User: What does the starting design look like, and how does it sit on its target?

The target, a DUF2634 domain-containing protein from Harryflintia acetispora: MDSKLKNGDHARDARGLSIPLDADGLLIQNAMIRLMVKKGSFPLNRELGSLLWRLPRDTAGANALVSGYVQEALGPLRGVQVDGASCAYAGDRLTVHVSLTLRESKKTVELGVAL

The starting design, a 94-residue minibinder: SKEELLRRLKEKMEEIQRIVGEDKLPPVFIYYFIVKVASHLRRLPPEETIKETEKFLKELIEYLKREGVSEEKIEKVKVIMADMLEELKKFLSQ

Folding the sequences together gives this model.
Amino acid sequence: MDSKLKNGDHARDARGLSIPLDADGLLIQNAMIRLMVKKGSFPLNRELGSLLWRLPRDTAGANALVSGYVQEALGPLRGVQVDGASCAYAGDRLTVHVSLTLRESKKTVELGVAL
Amino acid sequence: SKEELLRRLKEKMEEIQRIVGEDKLPPVFIYYFIVKVASHLRRLPPEETIKETEKFLKELIEYLKREGVSEEKIEKVKVIMADMLEELKKFLSQ
Repeated sequence: MDSKLKNGDHARDARGLSIPLDADGLLIQNAMIRLMVKKGSFPLNRELGSLLWRLPRDTAGANALVSGYVQEALGPLRGVQVDGASCAYAGDRLTVHVSLTLRESKKTVELGVAL
Repeated sequence: SKEELLRRLKEKMEEIQRIVGEDKLPPVFIYYFIVKVASHLRRLPPEETIKETEKFLKELIEYLKREGVSEEKIEKVKVIMADMLEELKKFLSQ
């Protein structure tokens, strides 16, 4: 999983590899799945996923489209509010940064998806 | 607790993955299953939660068969799935 979890004090748990299975953790896991899975590729639900892999690889072109693709991917997920999305290179990989608010807990979370 | 149940179910899915191989059962299947069960627990009465979970596990079996998983491995997977359903039923009967 090429994602980075930023929840104030929770950038990294003791193992650095797992998301808690509480209500907030389940929402974050759901959002990550919907962003990282190529739409159409999951055989048990072809509607799951995003079109992020279709983003142009130039920064300006990617930034022009990314918010629409993120909103499409996360629209079905009612427990989160998308606050913004942007693209920048991290090394040689175009990385999508998504800012979310978890509606019940009011916490903000930043996710990163490397393409 | 609900979190403990989900953790145990996730461990069972990881055991299934070790049997059939990550190429047949990538992590997305495990995460999707856990998210779906959590949603069922929140939104459905116990009988419907069990029914929807059984439905998913049956769909997963059919998927594994289509991917060429041997009948021997399918039978091992079914044993684990039966254990998962018993854990779910035990939790819901409290």

Model: Its second helix supplies most of the contacts, lying against the target's helical Leu26, Gln29, Asn30 and Ile33 and a loop carrying Phe42, Pro43 and Leu44. The first and third helices add flanking contacts. All structures and binding effects here are model predictions, not experimental findings. Each round makes substitutions in the template, the best design so far.

User: What does the binder's Phe29 to Ala do?

Model: It scores far below the template. The second-helix ring lies against the target's Phe42, Pro43 and Leu44, while alanine reaches only Phe42, probably leaving much of that nonpolar loop uncovered.

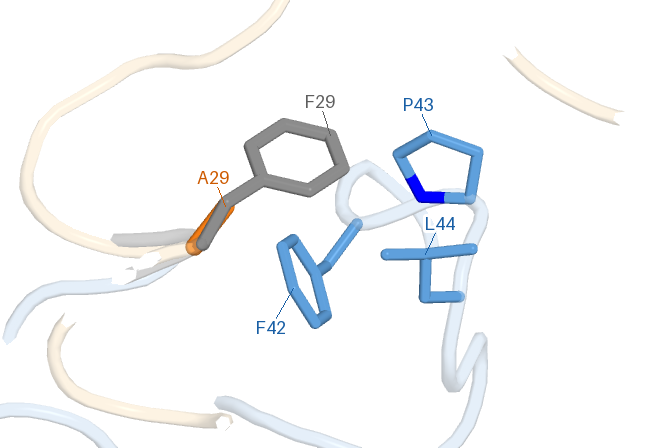
Phe29 to Ala near the target's Phe42, Pro43 and Leu44, with the old side chain gray, the new one orange and target residues blue. Throughout, dashed lines are the polar contacts of just the one model drawn; the text goes by what most predictions agree on, which may be fewer bonds.

User: And Phe29 to Ala together with the binder's Leu44 to Glu?

Model: The modelled interface deteriorates sharply. Ala29 again keeps only the target's Phe42, and binder position 44, in a loop, makes no lasting contact as either residue. The missing ring could account for this by itself.

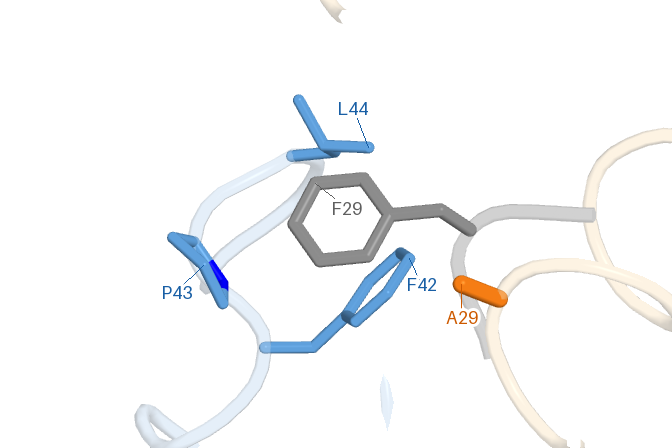
Phe29 to Ala beside the target's Phe42, Pro43 and Leu44.

User: What about Tyr31 to Lys with Arg43 to Tyr, both in the second helix?

Model: That pair is less likely to bind, by the model. Tyr31 rests against the target's Gln29 and Ile33; lysine keeps Ile33 and hydrogen-bonds to Gln29. Tyr43 only grazes the target's Ala23, where arginine had no steady partner. The binder also shifts, and the two effects cannot be separated.

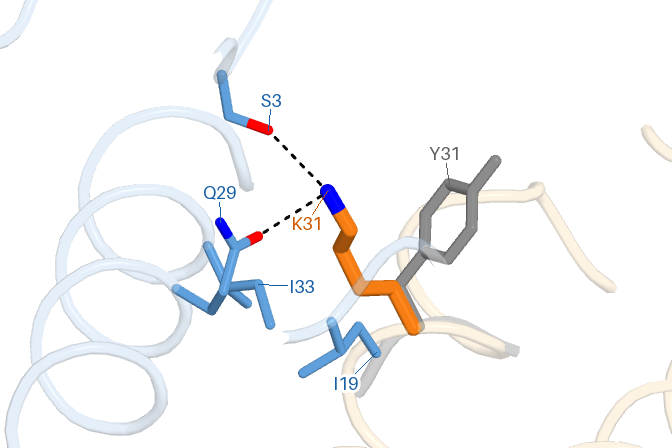
Tyr31 to Lys near the target's Ile19, Gln29 and Ile33, with the old binder overlaid on the new pose.

User: How does Val28 to Leu fare?

Model: It scores below the template. The longer second-helix side chain adds the target's Ile33 and Val37 to valine's contact with Phe42, while the binder's Leu6 loses the target's Leu26. These contacts do not clearly explain the drop.

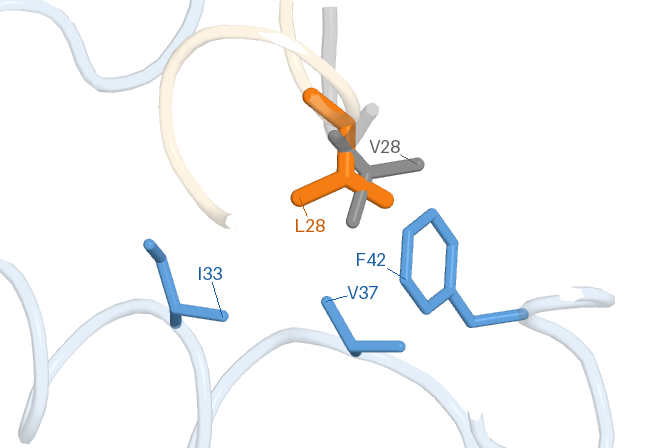
Val28 to Leu among the target's Ile33, Val37 and Phe42.

User: Suppose Arg43 to Tyr is combined with the binder's Leu44 to Glu.

Model: The modelled interface improves, and the pair enters the template. Neither old residue has a steady contact, but now Tyr43 lies against the target's Arg78 and Glu44 forms a salt bridge with it. Trading a positive charge for a ring and adding a negative charge plausibly suits an arginine, though neither substitution can be credited alone.

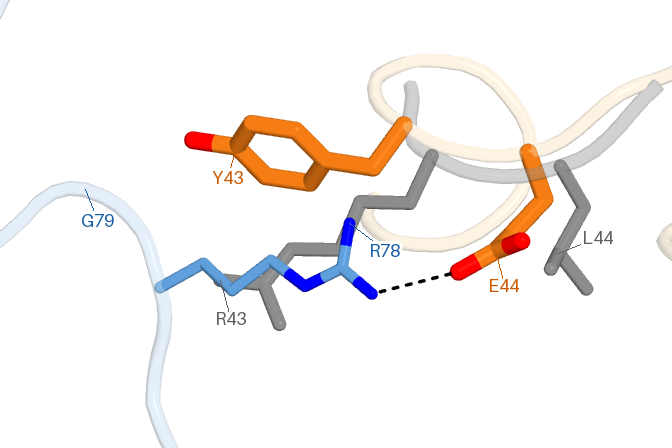
Arg43 to Tyr and Leu44 to Glu by the target's Arg78 and Gly79, with the old binder overlaid on the new pose.

User: What does Val28 to Leu do on this template?

Model: Here it scores above the template and is carried forward. Leucine again extends from the target's Phe42 to Ile33 and Val37, while the binder's Tyr31 leaves Ile33. The same leucine contacts accompanied a drop earlier, so the value of filling this nonpolar patch seems to depend on the rest of the binder.

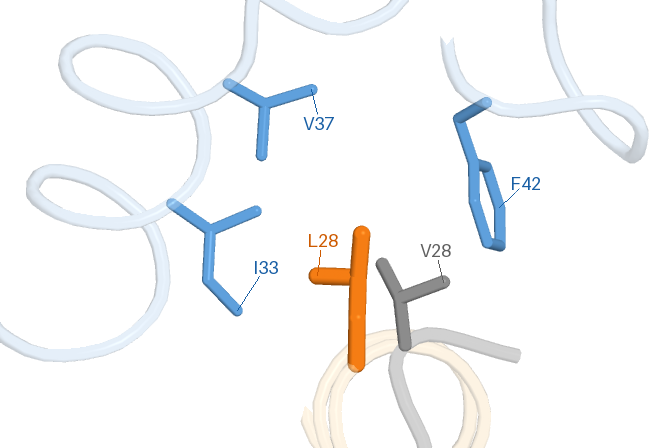
Val28 to Leu with the target's Ile33, Val37 and Phe42.

User: And Tyr31 to Lys by itself?

Model: By the model, it is much less likely to bind. Tyr31 now sits against the target's Gly16 and Ile19, whereas lysine hydrogen-bonds to Gln29 and touches Ile33. The pose moves, and the binder's Leu28 and Phe29 lose the target's Phe42 and Leu44, respectively. The ring may help hold the whole helix in position.

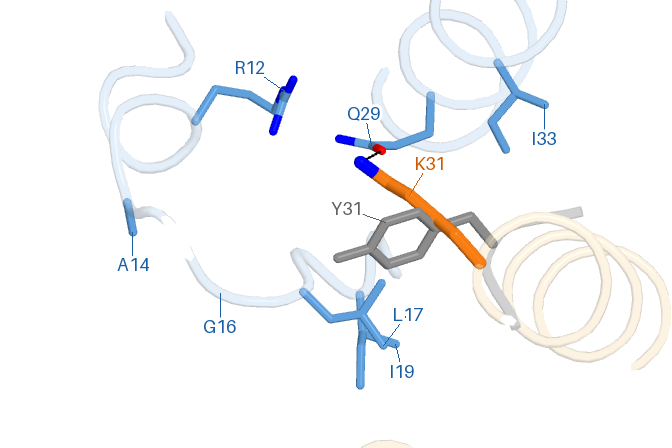
Tyr31 to Lys amid the target's Gly16, Ile19, Gln29 and Ile33.

User: What happens with Tyr63 to Ile in the third helix?

Model: The modelled interface deteriorates. Both residues touch the target's Pro43 and Leu44, but the binder's Leu60 loses its contact with that leucine. A smaller, branched side chain perhaps covers the loop less fully than a ring.

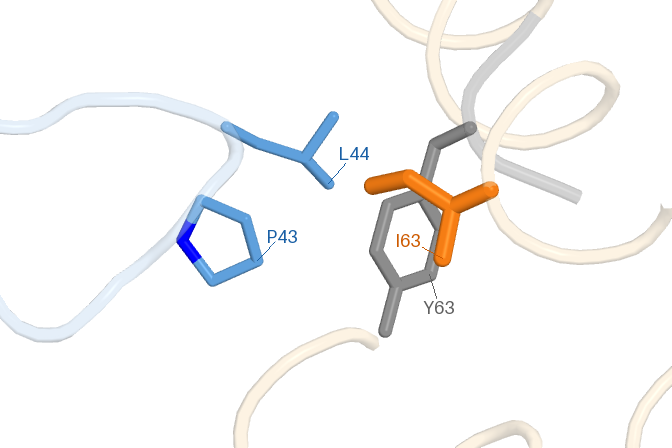
Tyr63 to Ile next to the target's Pro43 and Leu44.

User: How about Glu3 to Arg in the first helix, plus Tyr31 to Lys?

Model: Together they score far below the template. Arg3 keeps glutamate's contact with the target's Leu21 and adds hydrogen bonds to the backbone of Leu17 and Ile19. Lys31 again swaps the target's Gly16 and Ile19 for Gln29. The pose shifts and the same loop contacts disappear as with lysine alone, making it the likelier cause.

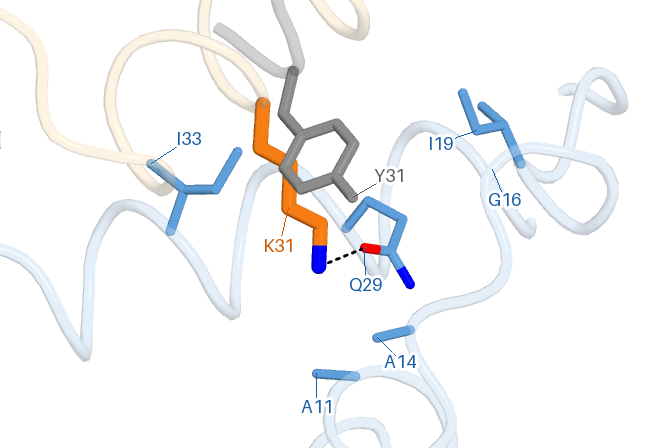
Tyr31 to Lys near the target's Gly16, Ile19, Gln29 and Ile33.

User: What if Tyr31 and Tyr32 both go to Phe?

Model: The design becomes far less likely to bind, by the model. Phe31 trades the target's Gly16 for Leu17 and Ile33, keeping Ile19. Phe32, also in the second helix, stays on the target's Phe42 and Leu48 but cannot make tyrosine's hydrogen bond to Asn45. Only two hydroxyls are removed, and the contacts do not show which matters or why the drop is so large.

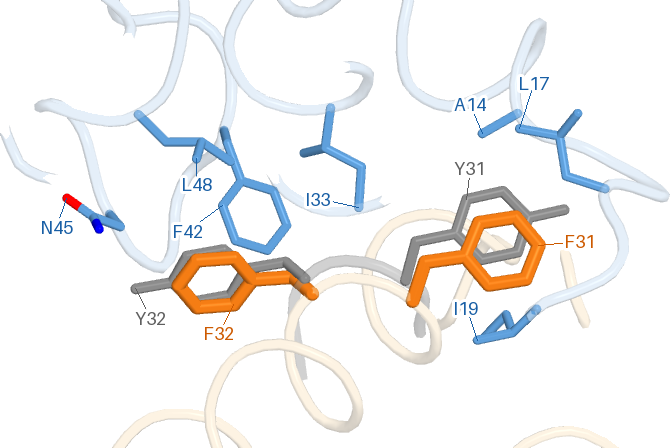
Tyr31 to Phe and Tyr32 to Phe with the target's Leu17, Ile19, Ile33, Phe42, Asn45 and Leu48.

User: And Phe29 to Leu with Arg42 to Glu?

Model: The modelled interface deteriorates severely, and no reliable pose emerges, so new contacts cannot be read. The binder gives up its ring on the target's Phe42 loop, and its second-helix salt-bridge partner for the target's Glu104 becomes a like charge. Either could be responsible.

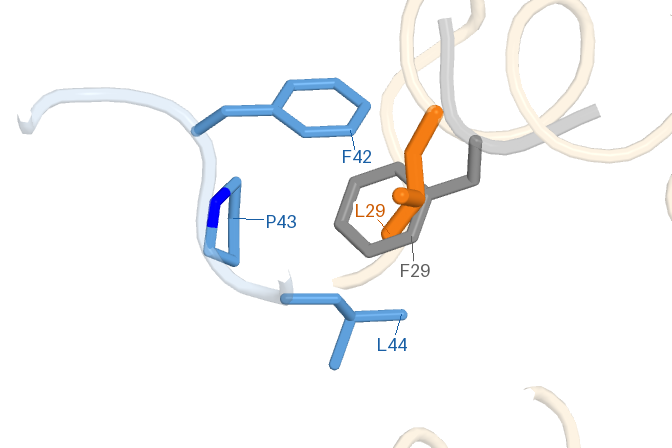
Phe29 to Leu by the target's Phe42, Pro43 and Leu44.

User: What does Glu3 to Arg do alone?

Model: It scores about level with the template, which stays unchanged. The side chain moves from the target's Leu21 to Asp22, without a salt bridge, and the binder's Tyr31 gains a hydrogen bond to the target's Leu17 backbone. Charge at position 3 seems to matter little.

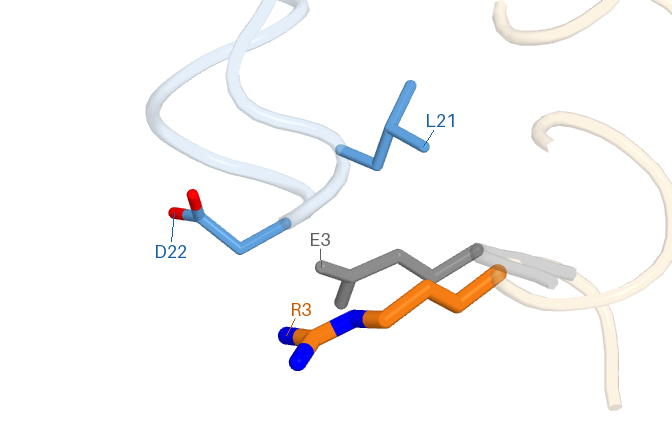
Glu3 to Arg beside the target's Leu21 and Asp22.

User: How do Lys10 to Leu and Tyr32 to Val fare together?

Model: The model makes this design more likely to bind, and both substitutions join the template. In the first helix, Leu10 keeps lysine's contact with the target's Ile19, arguably a better match for a nonpolar neighbour. Val32 retains the target's Phe42 and Leu48 without the hydrogen bond to Asn45, so that bond appears dispensable here. Which substitution brings the gain is unresolved.

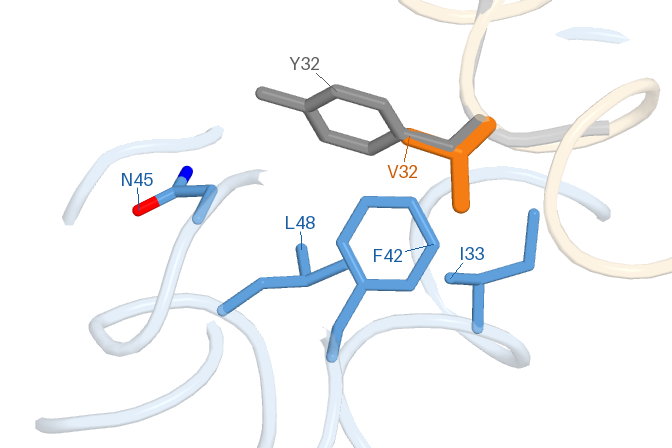
Tyr32 to Val near the target's Ile33, Phe42, Asn45 and Leu48.

User: What about Glu22 to Ala with Glu44 to Thr, both in binder loops?

Model: The modelled interface is essentially unchanged, and neither is kept. Position 22 has no steady contact either way. Thr44 replaces the salt bridge to the target's Arg78 with a hydrogen bond, suggesting that a neutral polar partner can serve too.

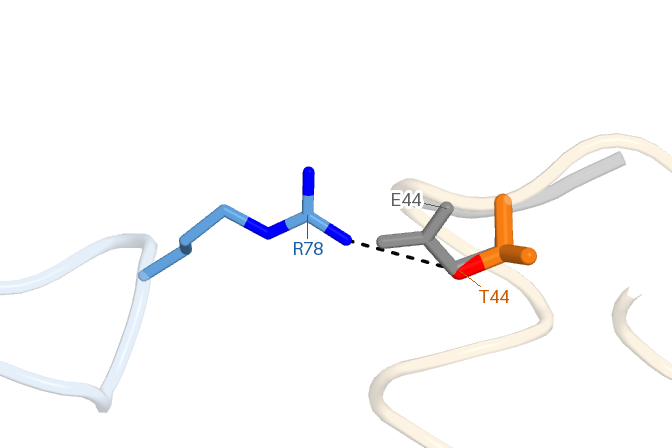
Glu44 to Thr beside the target's Arg78.

User: And Val35 to Ser, in the second helix?

Model: That scores below the template. Valine lies against the target's Gln29, Asn30 and Ile33, but serine keeps only Asn30, and the binder's Leu28 also loses Ile33. Despite the polar neighbours, this spot seems to need nonpolar bulk.

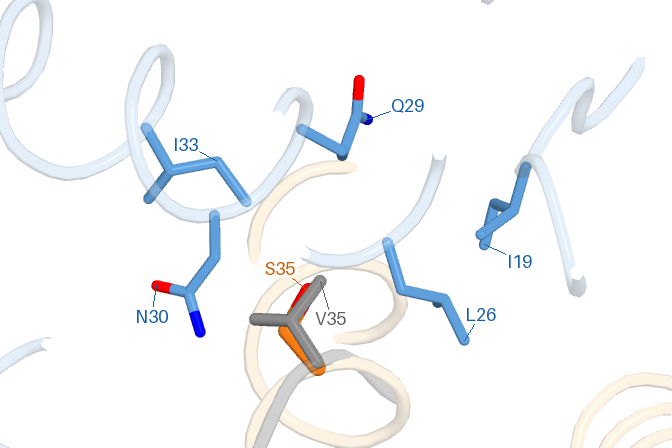
Val35 to Ser facing the target's Gln29, Asn30 and Ile33.

User: What comes of Glu3 to Leu with Leu60 to Phe?

Model: Binding is far less likely, by the model. Leu3 adds the target's Ile19 to its Leu21 contact, and Phe60, in the third helix, still touches the target's Leu44. However, the pose shifts, and the binder's Leu28 loses the target's Ile33 and Phe42. Added nonpolar contact or bulk at the flanks may displace the central helix, though neither substitution is isolated.

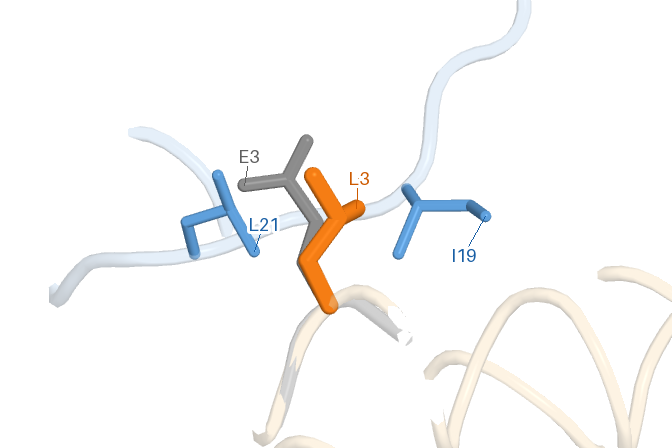
Glu3 to Leu near the target's Ile19 and Leu21, with the old binder overlaid on the new pose.

User: Which design is best overall?

Model: The one carrying Lys10 to Leu, Val28 to Leu, Tyr32 to Val, Arg43 to Tyr and Leu44 to Glu. It scores far above the starting design, with a confidently predicted interface.

Its sequence: SKEELLRRLLEKMEEIQRIVGEDKLPPLFIYVFIVKVASHLRYEPPEETIKETEKFLKELIEYLKREGVSEEKIEKVKVIMADMLEELKKFLSQ

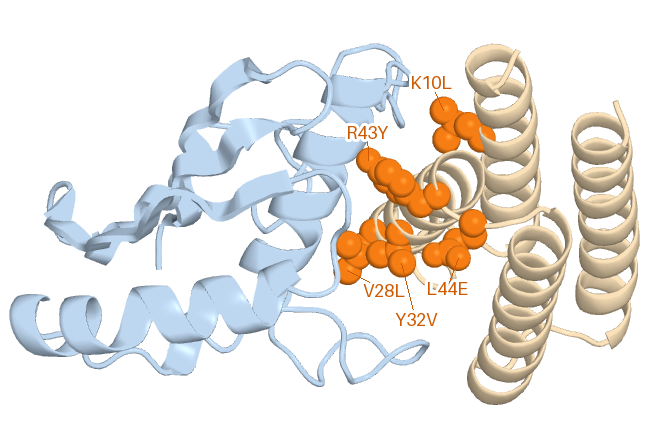
The final complex, with the target pale blue, the binder pale orange and side chains that differ from the start as orange spheres.

User: So what does this target want from a binder?

Model: The predictions favor a largely nonpolar second helix. Binder Phe29 covers the target's Phe42, Pro43 and Leu44, supported by Tyr63 from the third helix. Tyr31 sits against the target's Leu17 and Ile19, and Val35 against its Gln29, Asn30 and Ile33. Leu28 spans the target's Ile33, Val37 and Phe42, though it helps only after positions 43 and 44 change. Leu10 and Val32 are favored as a pair.

Around the target's Arg78, the predictions favor binder Tyr43 with a polar partner at 44, either glutamate or threonine. Binder Arg42 keeps its salt bridge to the target's Glu104, although its contribution is never isolated.

They disfavor shrinking the binder's Phe29, putting lysine at 31, serine at 35 or isoleucine at 63, and converting tyrosines 31 and 32 to phenylalanine together. New hydrogen bonds or contacts do not appear to compensate when the central helix slips from the target's Phe42 loop.